Engineer: The target is a DUF7673 family protein from Burkholderia pseudomallei.

Target sequence: MHVPLADTTTIHHLLEIAHHLELPEGRAIADLFLAWWHSGTFGPFNLQRLNAFDAGLRHAVIDFLTAVEDGVTPAELGVLPDLEAIAGQRAAARTALH

Starting nanobody, numbered sequentially: QVQLVESGGGSVQAGGSLRLSCAASGSTISDYLMAWFRQAPGKGREGVAVIIFSPTIFDAVKGRFTISQDNAKNTLYLQMNSLKPEDTAMYYCAAEKFDDLGGFDLDLRDLKYWGQGTQVTVSS

A model of the two together, with the target as the first chain:
Amino acid sequence: MHVPLADTTTIHHLLEIAHHLELPEGRAIADLFLAWWHSGTFGPFNLQRLNAFDAGLRHAVIDFLTAVEDGVTPAELGVLPDLEAIAGQRAAARTALH
Amino acid sequence: QVQLVESGGGSVQAGGSLRLSCAASGSTISDYLMAWFRQAPGKGREGVAVIIFSPTIFDAVKGRFTISQDNAKNTLYLQMNSLKPEDTAMYYCAAEKFDDLGGFDLDLRDLKYWGQGTQVTVSS
Repeated sequence: MHVPLADTTTIHHLLEIAHHLELPEGRAIADLFLAWWHSGTFGPFNLQRLNAFDAGLRHAVIDFLTAVEDGVTPAELGVLPDLEAIAGQRAAARTALH
Repeated sequence: QVQLVESGGGSVQAGGSLRLSCAASGSTISDYLMAWFRQAPGKGREGVAVIIFSPTIFDAVKGRFTISQDNAKNTLYLQMNSLKPEDTAMYYCAAEKFDDLGGFDLDLRDLKYWGQGTQVTVSS
């Protein structure tokens, strides 16, 4: 099944998962989004991390990549505030653990 | 490369406000991740706020503190309102260039550049 261009349902589902930084899949989805947005700052995403996902979550990631294949930006999807929050939350959680 | 100097600390009664400044020299702060930390005697350094393209305030001070920067003055600010005795600490400005970050596993306590600190004391 192909997720239509500009369909934000899959992206918002994955964004909700990304806020659960206590879970490995939450951290992985957060890092995937940050690499999509600003890989020069946040680094590349290691595709081997997908091997730990169940099939449903892997399929959702594939649908997300299909939905943004035409070069759609986070700004065009209206998700910049979510990604900025994820970046700050990722940094705050990492800093608090130490 | 960047040098950071904090100022604006002092003594204030609970409920008061202070504004801290972090003057940067040697580099343009718009290229840097900028953060405020604090350390009370006998405790580890604690994150207060960070700007990673937009502000993030840590839980202990959310709703009371705000972080901002003025790129024209090359200065980072921390506005501290509704101060409490538990906010008493040495406050530090910290920074690292965005281009030198290697991924998002960065512990912000490991930032490369630090100021000398400015003391904030809140009496009850």

Analyst: None of these binders has been made or tested, so all structures and outcomes are predictions.

Engineer: The first trial pairs S54->A in the binder's CDR2 with L106->I in CDR3. S54 hydrogen-bonds to target E84, and L106 only grazes target R94. What happens?

Analyst: The variant is expected to be a stronger binder and becomes the parent sequence. A54 loses the hydrogen bond but still rests against E84, while I106 reaches target F42. Binder F104 trades target R90 for A35 and P44, and binder D105 loses a backbone hydrogen bond to R94. Better nonpolar packing may explain the gain, though neither change is isolated.

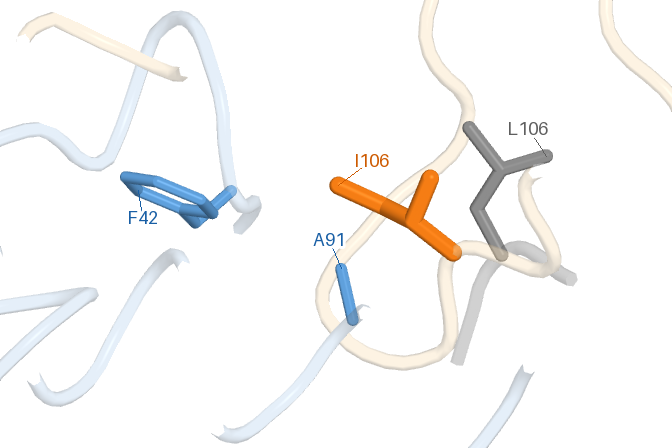
L106->I beside target F42 and A91, with the old side chain gray, the new one orange and target residues blue. In every panel, a dashed line is a polar contact in that particular model; the description keeps to bonds found in a majority of the models.

Engineer: What about R109->E in CDR3? The arginine lies against target T95 and hydrogen-bonds to the backbone of T95 and L97, close to the like charge of target R94.

Analyst: It is predicted to be very harmful, and no reliable complex emerges. In this sequence, those hydrogen bonds may matter more than relieving the repulsion.

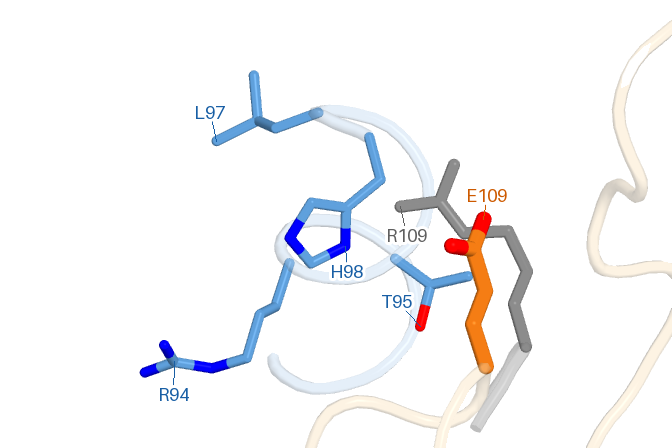
R109->E near target R94, T95, L97 and H98.

Engineer: Take G103->M with D105->L, both in CDR3. G103 brushes target T41 and F42, and D105 forms salt bridges with target R90 and R94.

Analyst: A weaker binder is expected. M103 makes only glancing contact, L105 finds no lasting partner, and binder F104 leaves target L34 and A35. New packing elsewhere does not compensate. Losing the salt bridges is a plausible cause, but the methionine may contribute.

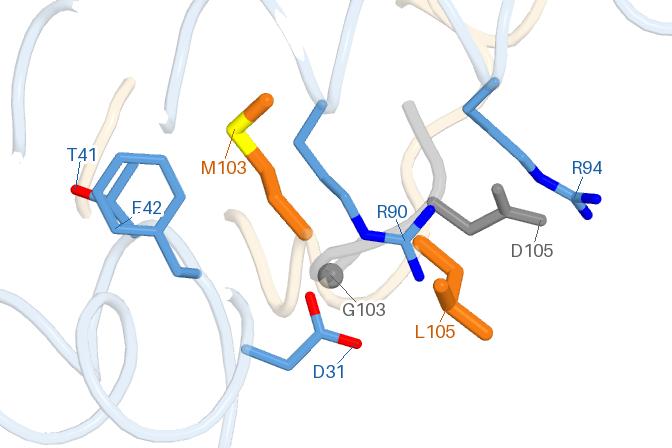
G103->M and D105->L with target D31, T41, F42, R90 and R94.

Engineer: How does R109->Y fare, replacing the arginine that holds the target backbone at T95 and L97?

Analyst: It is predicted to be strongly harmful, leaving the binding mode uncertain. Tyrosine, like glutamate, probably cannot reproduce the arginine's hydrogen bonds.

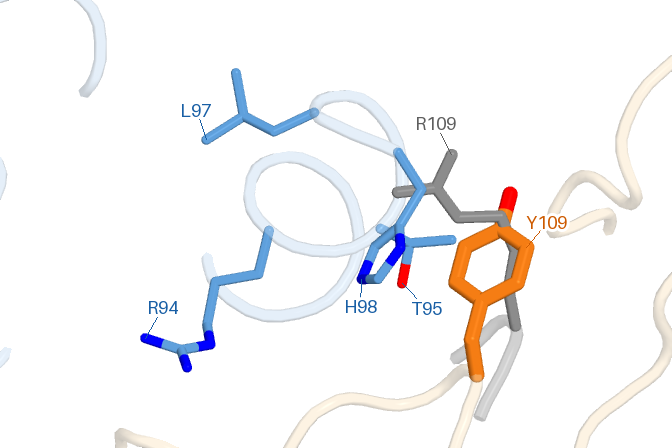
R109->Y near target R94, T95, L97 and H98.

Engineer: Next is F98->R in the binder's CDR3, where the phenylalanine has no consistent target contact.

Analyst: That is predicted to be helpful and is carried forward. R98 lies against target T41, which binder F53 now leaves, and binder G102 gains a backbone-to-backbone hydrogen bond with T41. The long, flexible side chain may help the loop settle there.

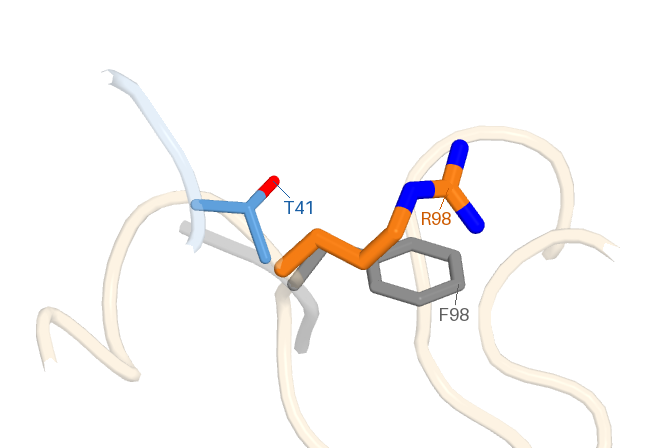
F98->R beside target T41.

Engineer: And I106->L, restoring leucine where the isoleucine meets target F42?

Analyst: The change is predicted to be harmless but no improvement, so I106 stays. L106 merely skims target R94, while binder I52 picks up F42 and binder F104 and D105 gain backbone hydrogen bonds. These may offset the lost packing. This hints that S54->A mattered more in the first trial, although the background now differs.

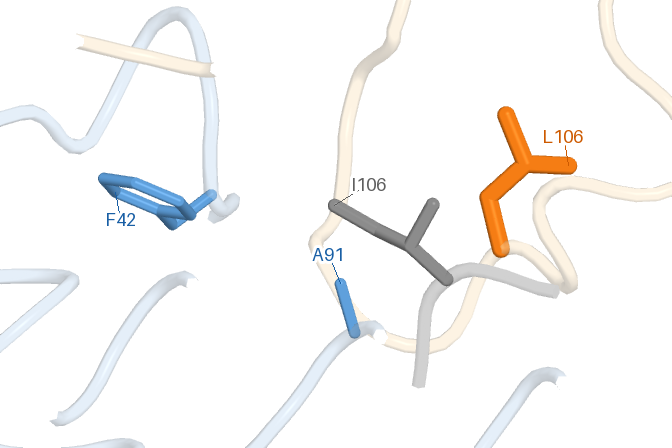
I106->L with target F42 and A91.

Engineer: In CDR2, F58 rests on A92 and T95 of a target helix. What does F58->Y do?

Analyst: It is expected to give a much weaker binder, without a trustworthy bound structure. Only a hydroxyl is added, so the site may lack room or a partner for a polar group.

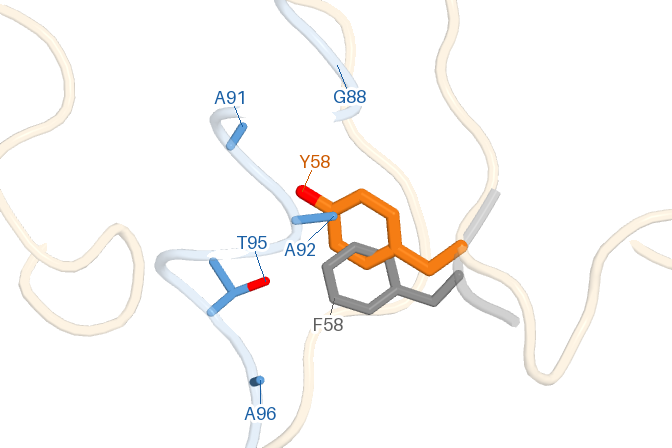
F58->Y against target G88, A91, A92, T95 and A96.

Engineer: Consider R98->A with G102->Y in CDR3. Both old residues meet target T41, R98 by packing and G102 by a backbone hydrogen bond.

Analyst: Together they are predicted to be severely harmful, and the nanobody cannot be placed with confidence. Alanine shortens the side chain that reaches T41, while tyrosine may disturb a turn that needs glycine. Either could be responsible.

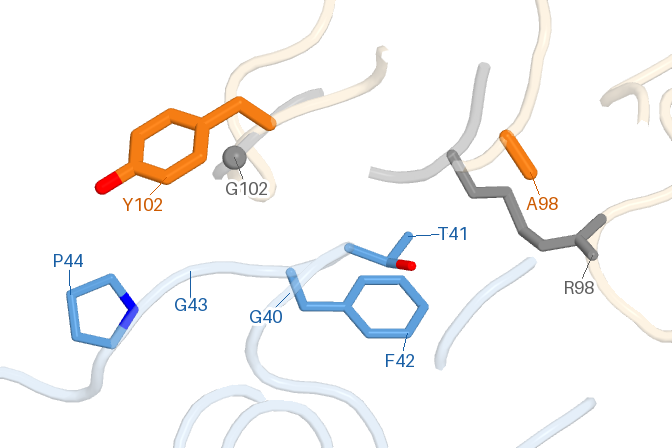
R98->A and G102->Y near the target stretch from G40 to P44.

Engineer: What of G103->D with L108->Y, also in CDR3? G103 lightly touches target T41 and F42. L108 sits against target A91 and T95, with a backbone hydrogen bond to T95.

Analyst: Expect a far weaker binder, for which no dependable complex is modelled. Tyrosine may be too large against the helix, or aspartate may strain the loop; the pair cannot separate these.

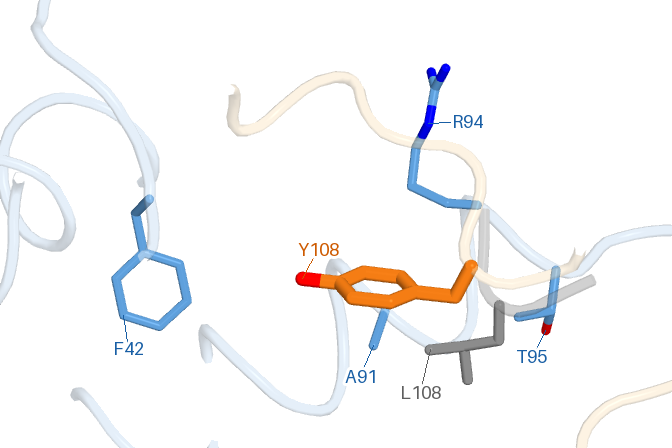
L108->Y with target F42, A91, R94 and T95.

Engineer: I52 in CDR2 contacts target A87. How does I52->W turn out?

Analyst: The prediction is that it is very harmful, with no convincing bound arrangement. The bulky indole probably does not fit between the binder and the target helix.

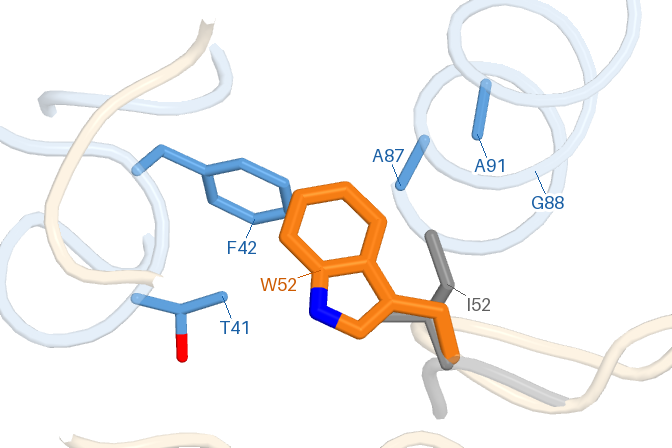
I52->W overlaid on the parent's pose, with target T41, F42, A87, G88 and A91.

Engineer: Now L33->A in CDR1 comes with R109->E. L33 has no regular target contact, and R109 lies on target T95, still near the positive R94.

Analyst: This variant is expected to be a stronger binder and is the new parent sequence. A33 stays off the target, E109 meets target H98, and binder D107 gains packing and a hydrogen bond with that histidine. Binder I52 leaves target A87.

The same glutamate was predicted to be very harmful earlier, but this parent's R109 already lacks its backbone hydrogen bonds, so removing the repulsion may now cost less. L33->A could also reshape the loops, and neither change can take sole credit.

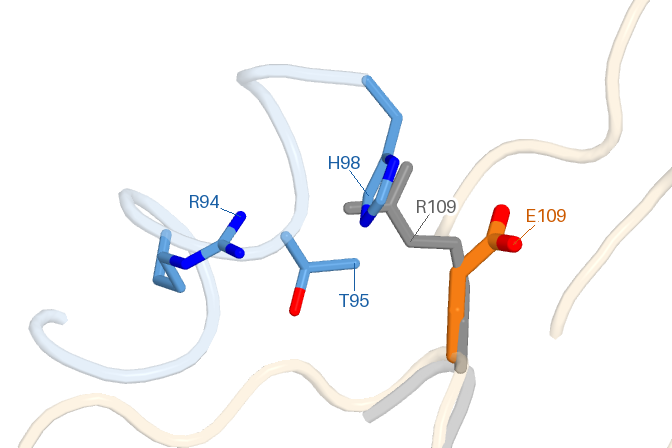
R109->E with target R94, T95 and H98.

Engineer: What follows from F58->M with E109->L? F58 covers target A92 and T95, and E109 touches target H98.

Analyst: The pair is predicted to be highly harmful, and the docking becomes unreliable. Methionine lacks the flat ring and leucine lacks the charge. With the tyrosine result, this suggests position 58 suits phenylalanine specifically, though position 109 could account for the loss.

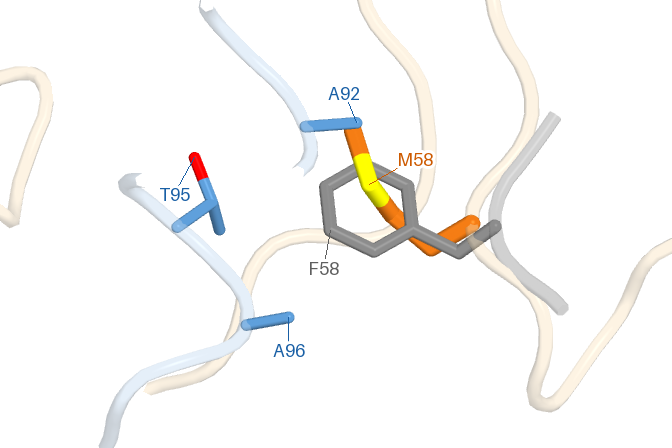
F58->M against target A92, T95 and A96.

Engineer: Then F53->H in CDR2 with D99->H in CDR3? F53 nestles among target W37, H38, F42 and E84, while D99 only skirts target H38, G40 and T41.

Analyst: A much weaker binder is expected, with no well-defined complex. A smaller, more polar ring probably suits that aromatic cluster poorly, but D99->H may share the blame.

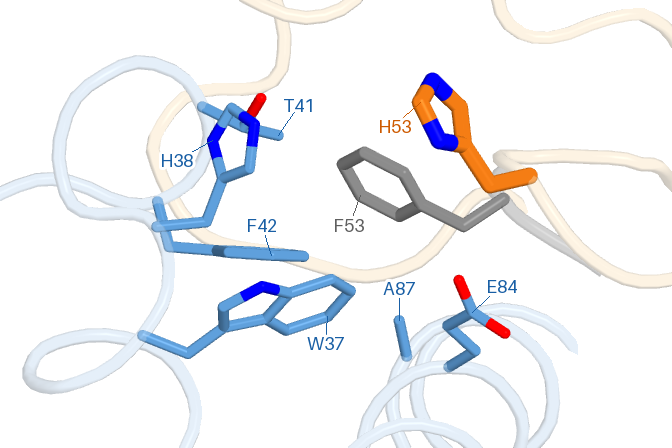
F53->H overlaid on the parent's pose, with target W37, H38, T41, F42, E84 and A87.

Engineer: A54 in CDR2 rests against target E84. What about A54->D?

Analyst: It is predicted to be very harmful, and no credible pose results. Aspartate would put a negative charge beside the glutamate, so repulsion is the likely reason. Neutral serine and alanine both avoid that.

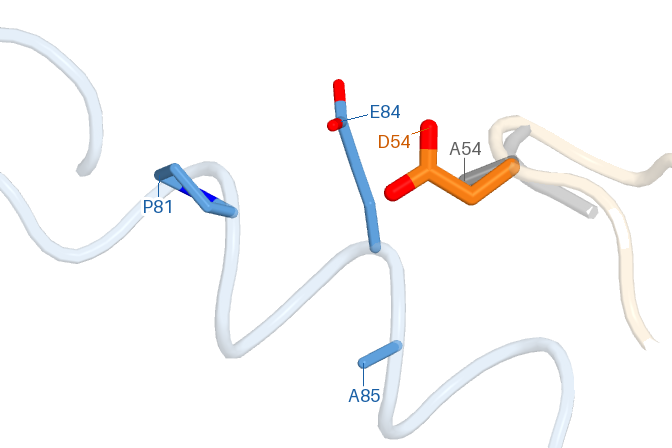
A54->D near target P81, E84 and A85.

Engineer: How about G103->N alone, at the CDR3 glycine that brushes target T41 and F42?

Analyst: That is expected to make a weaker binder. N103 forms backbone-to-backbone hydrogen bonds with both residues, and binder F104 adds contact with target G43, so the contacts do not explain the loss. The loop may favor a shape that glycine adopts more easily.

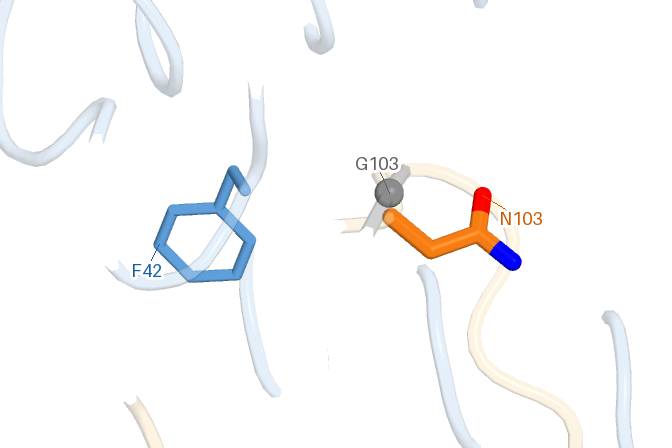
G103->N beside target F42.

Engineer: Take F104->G with D107->Y in CDR3. F104 is surrounded by target D31, L34, A35, F42, P44 and F45. D107 makes a salt bridge with target R94 and a hydrogen bond to target H98.

Analyst: The combination is predicted to be severely harmful, leaving no reliable placement. It strips a ring from a largely hydrophobic pocket and removes a charge pair. Both probably matter, but their shares are unknown.

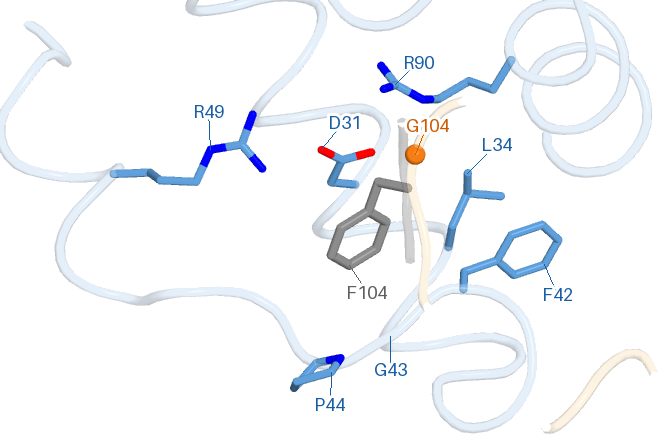
F104->G with target D31, L34, F42, G43, P44, R49 and R90.

Engineer: And G103->L, replacing the glycine that lightly contacts target T41 and F42?

Analyst: It is expected to be a far weaker binder. L103 presses on F42 and makes backbone hydrogen bonds with target T41 and R94, and nearby binder residues gain contacts too. However, binder F104 loses target F45, and binder D105 loses its salt bridge to target R90. Every variant replacing G103 fares worse, which suggests that a side chain here distorts the loop.

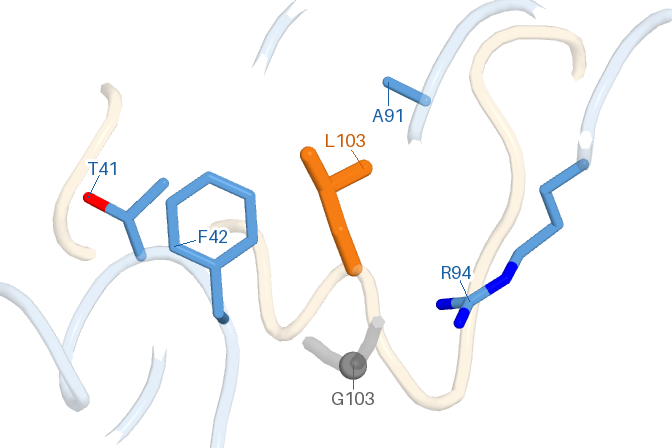
G103->L with target T41, F42, A91 and R94.

Engineer: Which design is best overall?

Analyst: The one carrying L33->A, S54->A, F98->R, L106->I and R109->E. It is expected to be a much stronger binder than the start, and its interface is modelled with confidence.

Final sequence: QVQLVESGGGSVQAGGSLRLSCAASGSTISDYAMAWFRQAPGKGREGVAVIIFAPTIFDAVKGRFTISQDNAKNTLYLQMNSLKPEDTAMYYCAAEKRDDLGGFDIDLEDLKYWGQGTQVTVSS

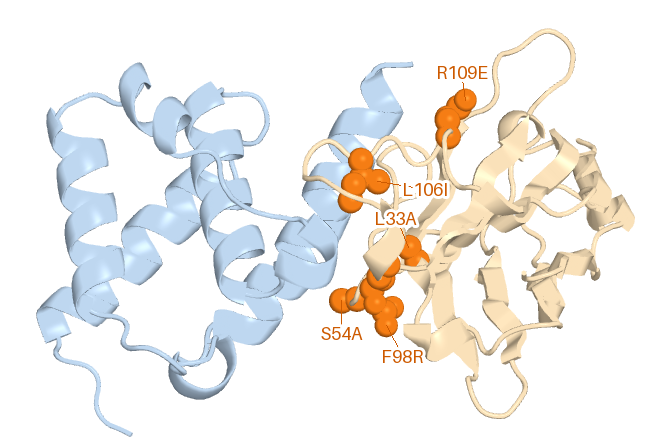
The final complex, with the target pale blue, the binder pale orange and side chains that differ from the start as orange spheres.

Engineer: What does this target want from a binder?

Analyst: The predictions favor phenylalanines at three binder positions: F104 in the pocket around target L34, F42 and F45, F53 against target W37, H38 and F42, and F58 on target A92 and T95. Binder I106 and L108 add aliphatic packing at target A91, and framework F37 meets target T95.

They also favor acidic D105 and D107 facing the target's R90 and R94, a small neutral residue at binder position 54, and binder R98 near target T41. Glutamate at binder position 109 is favored only in the later sequence, with A33 and R98.

Avoid negative charge beside target E84, extra bulk at binder positions 52 and 58, and any side chain at binder position 103, even one that adds contacts.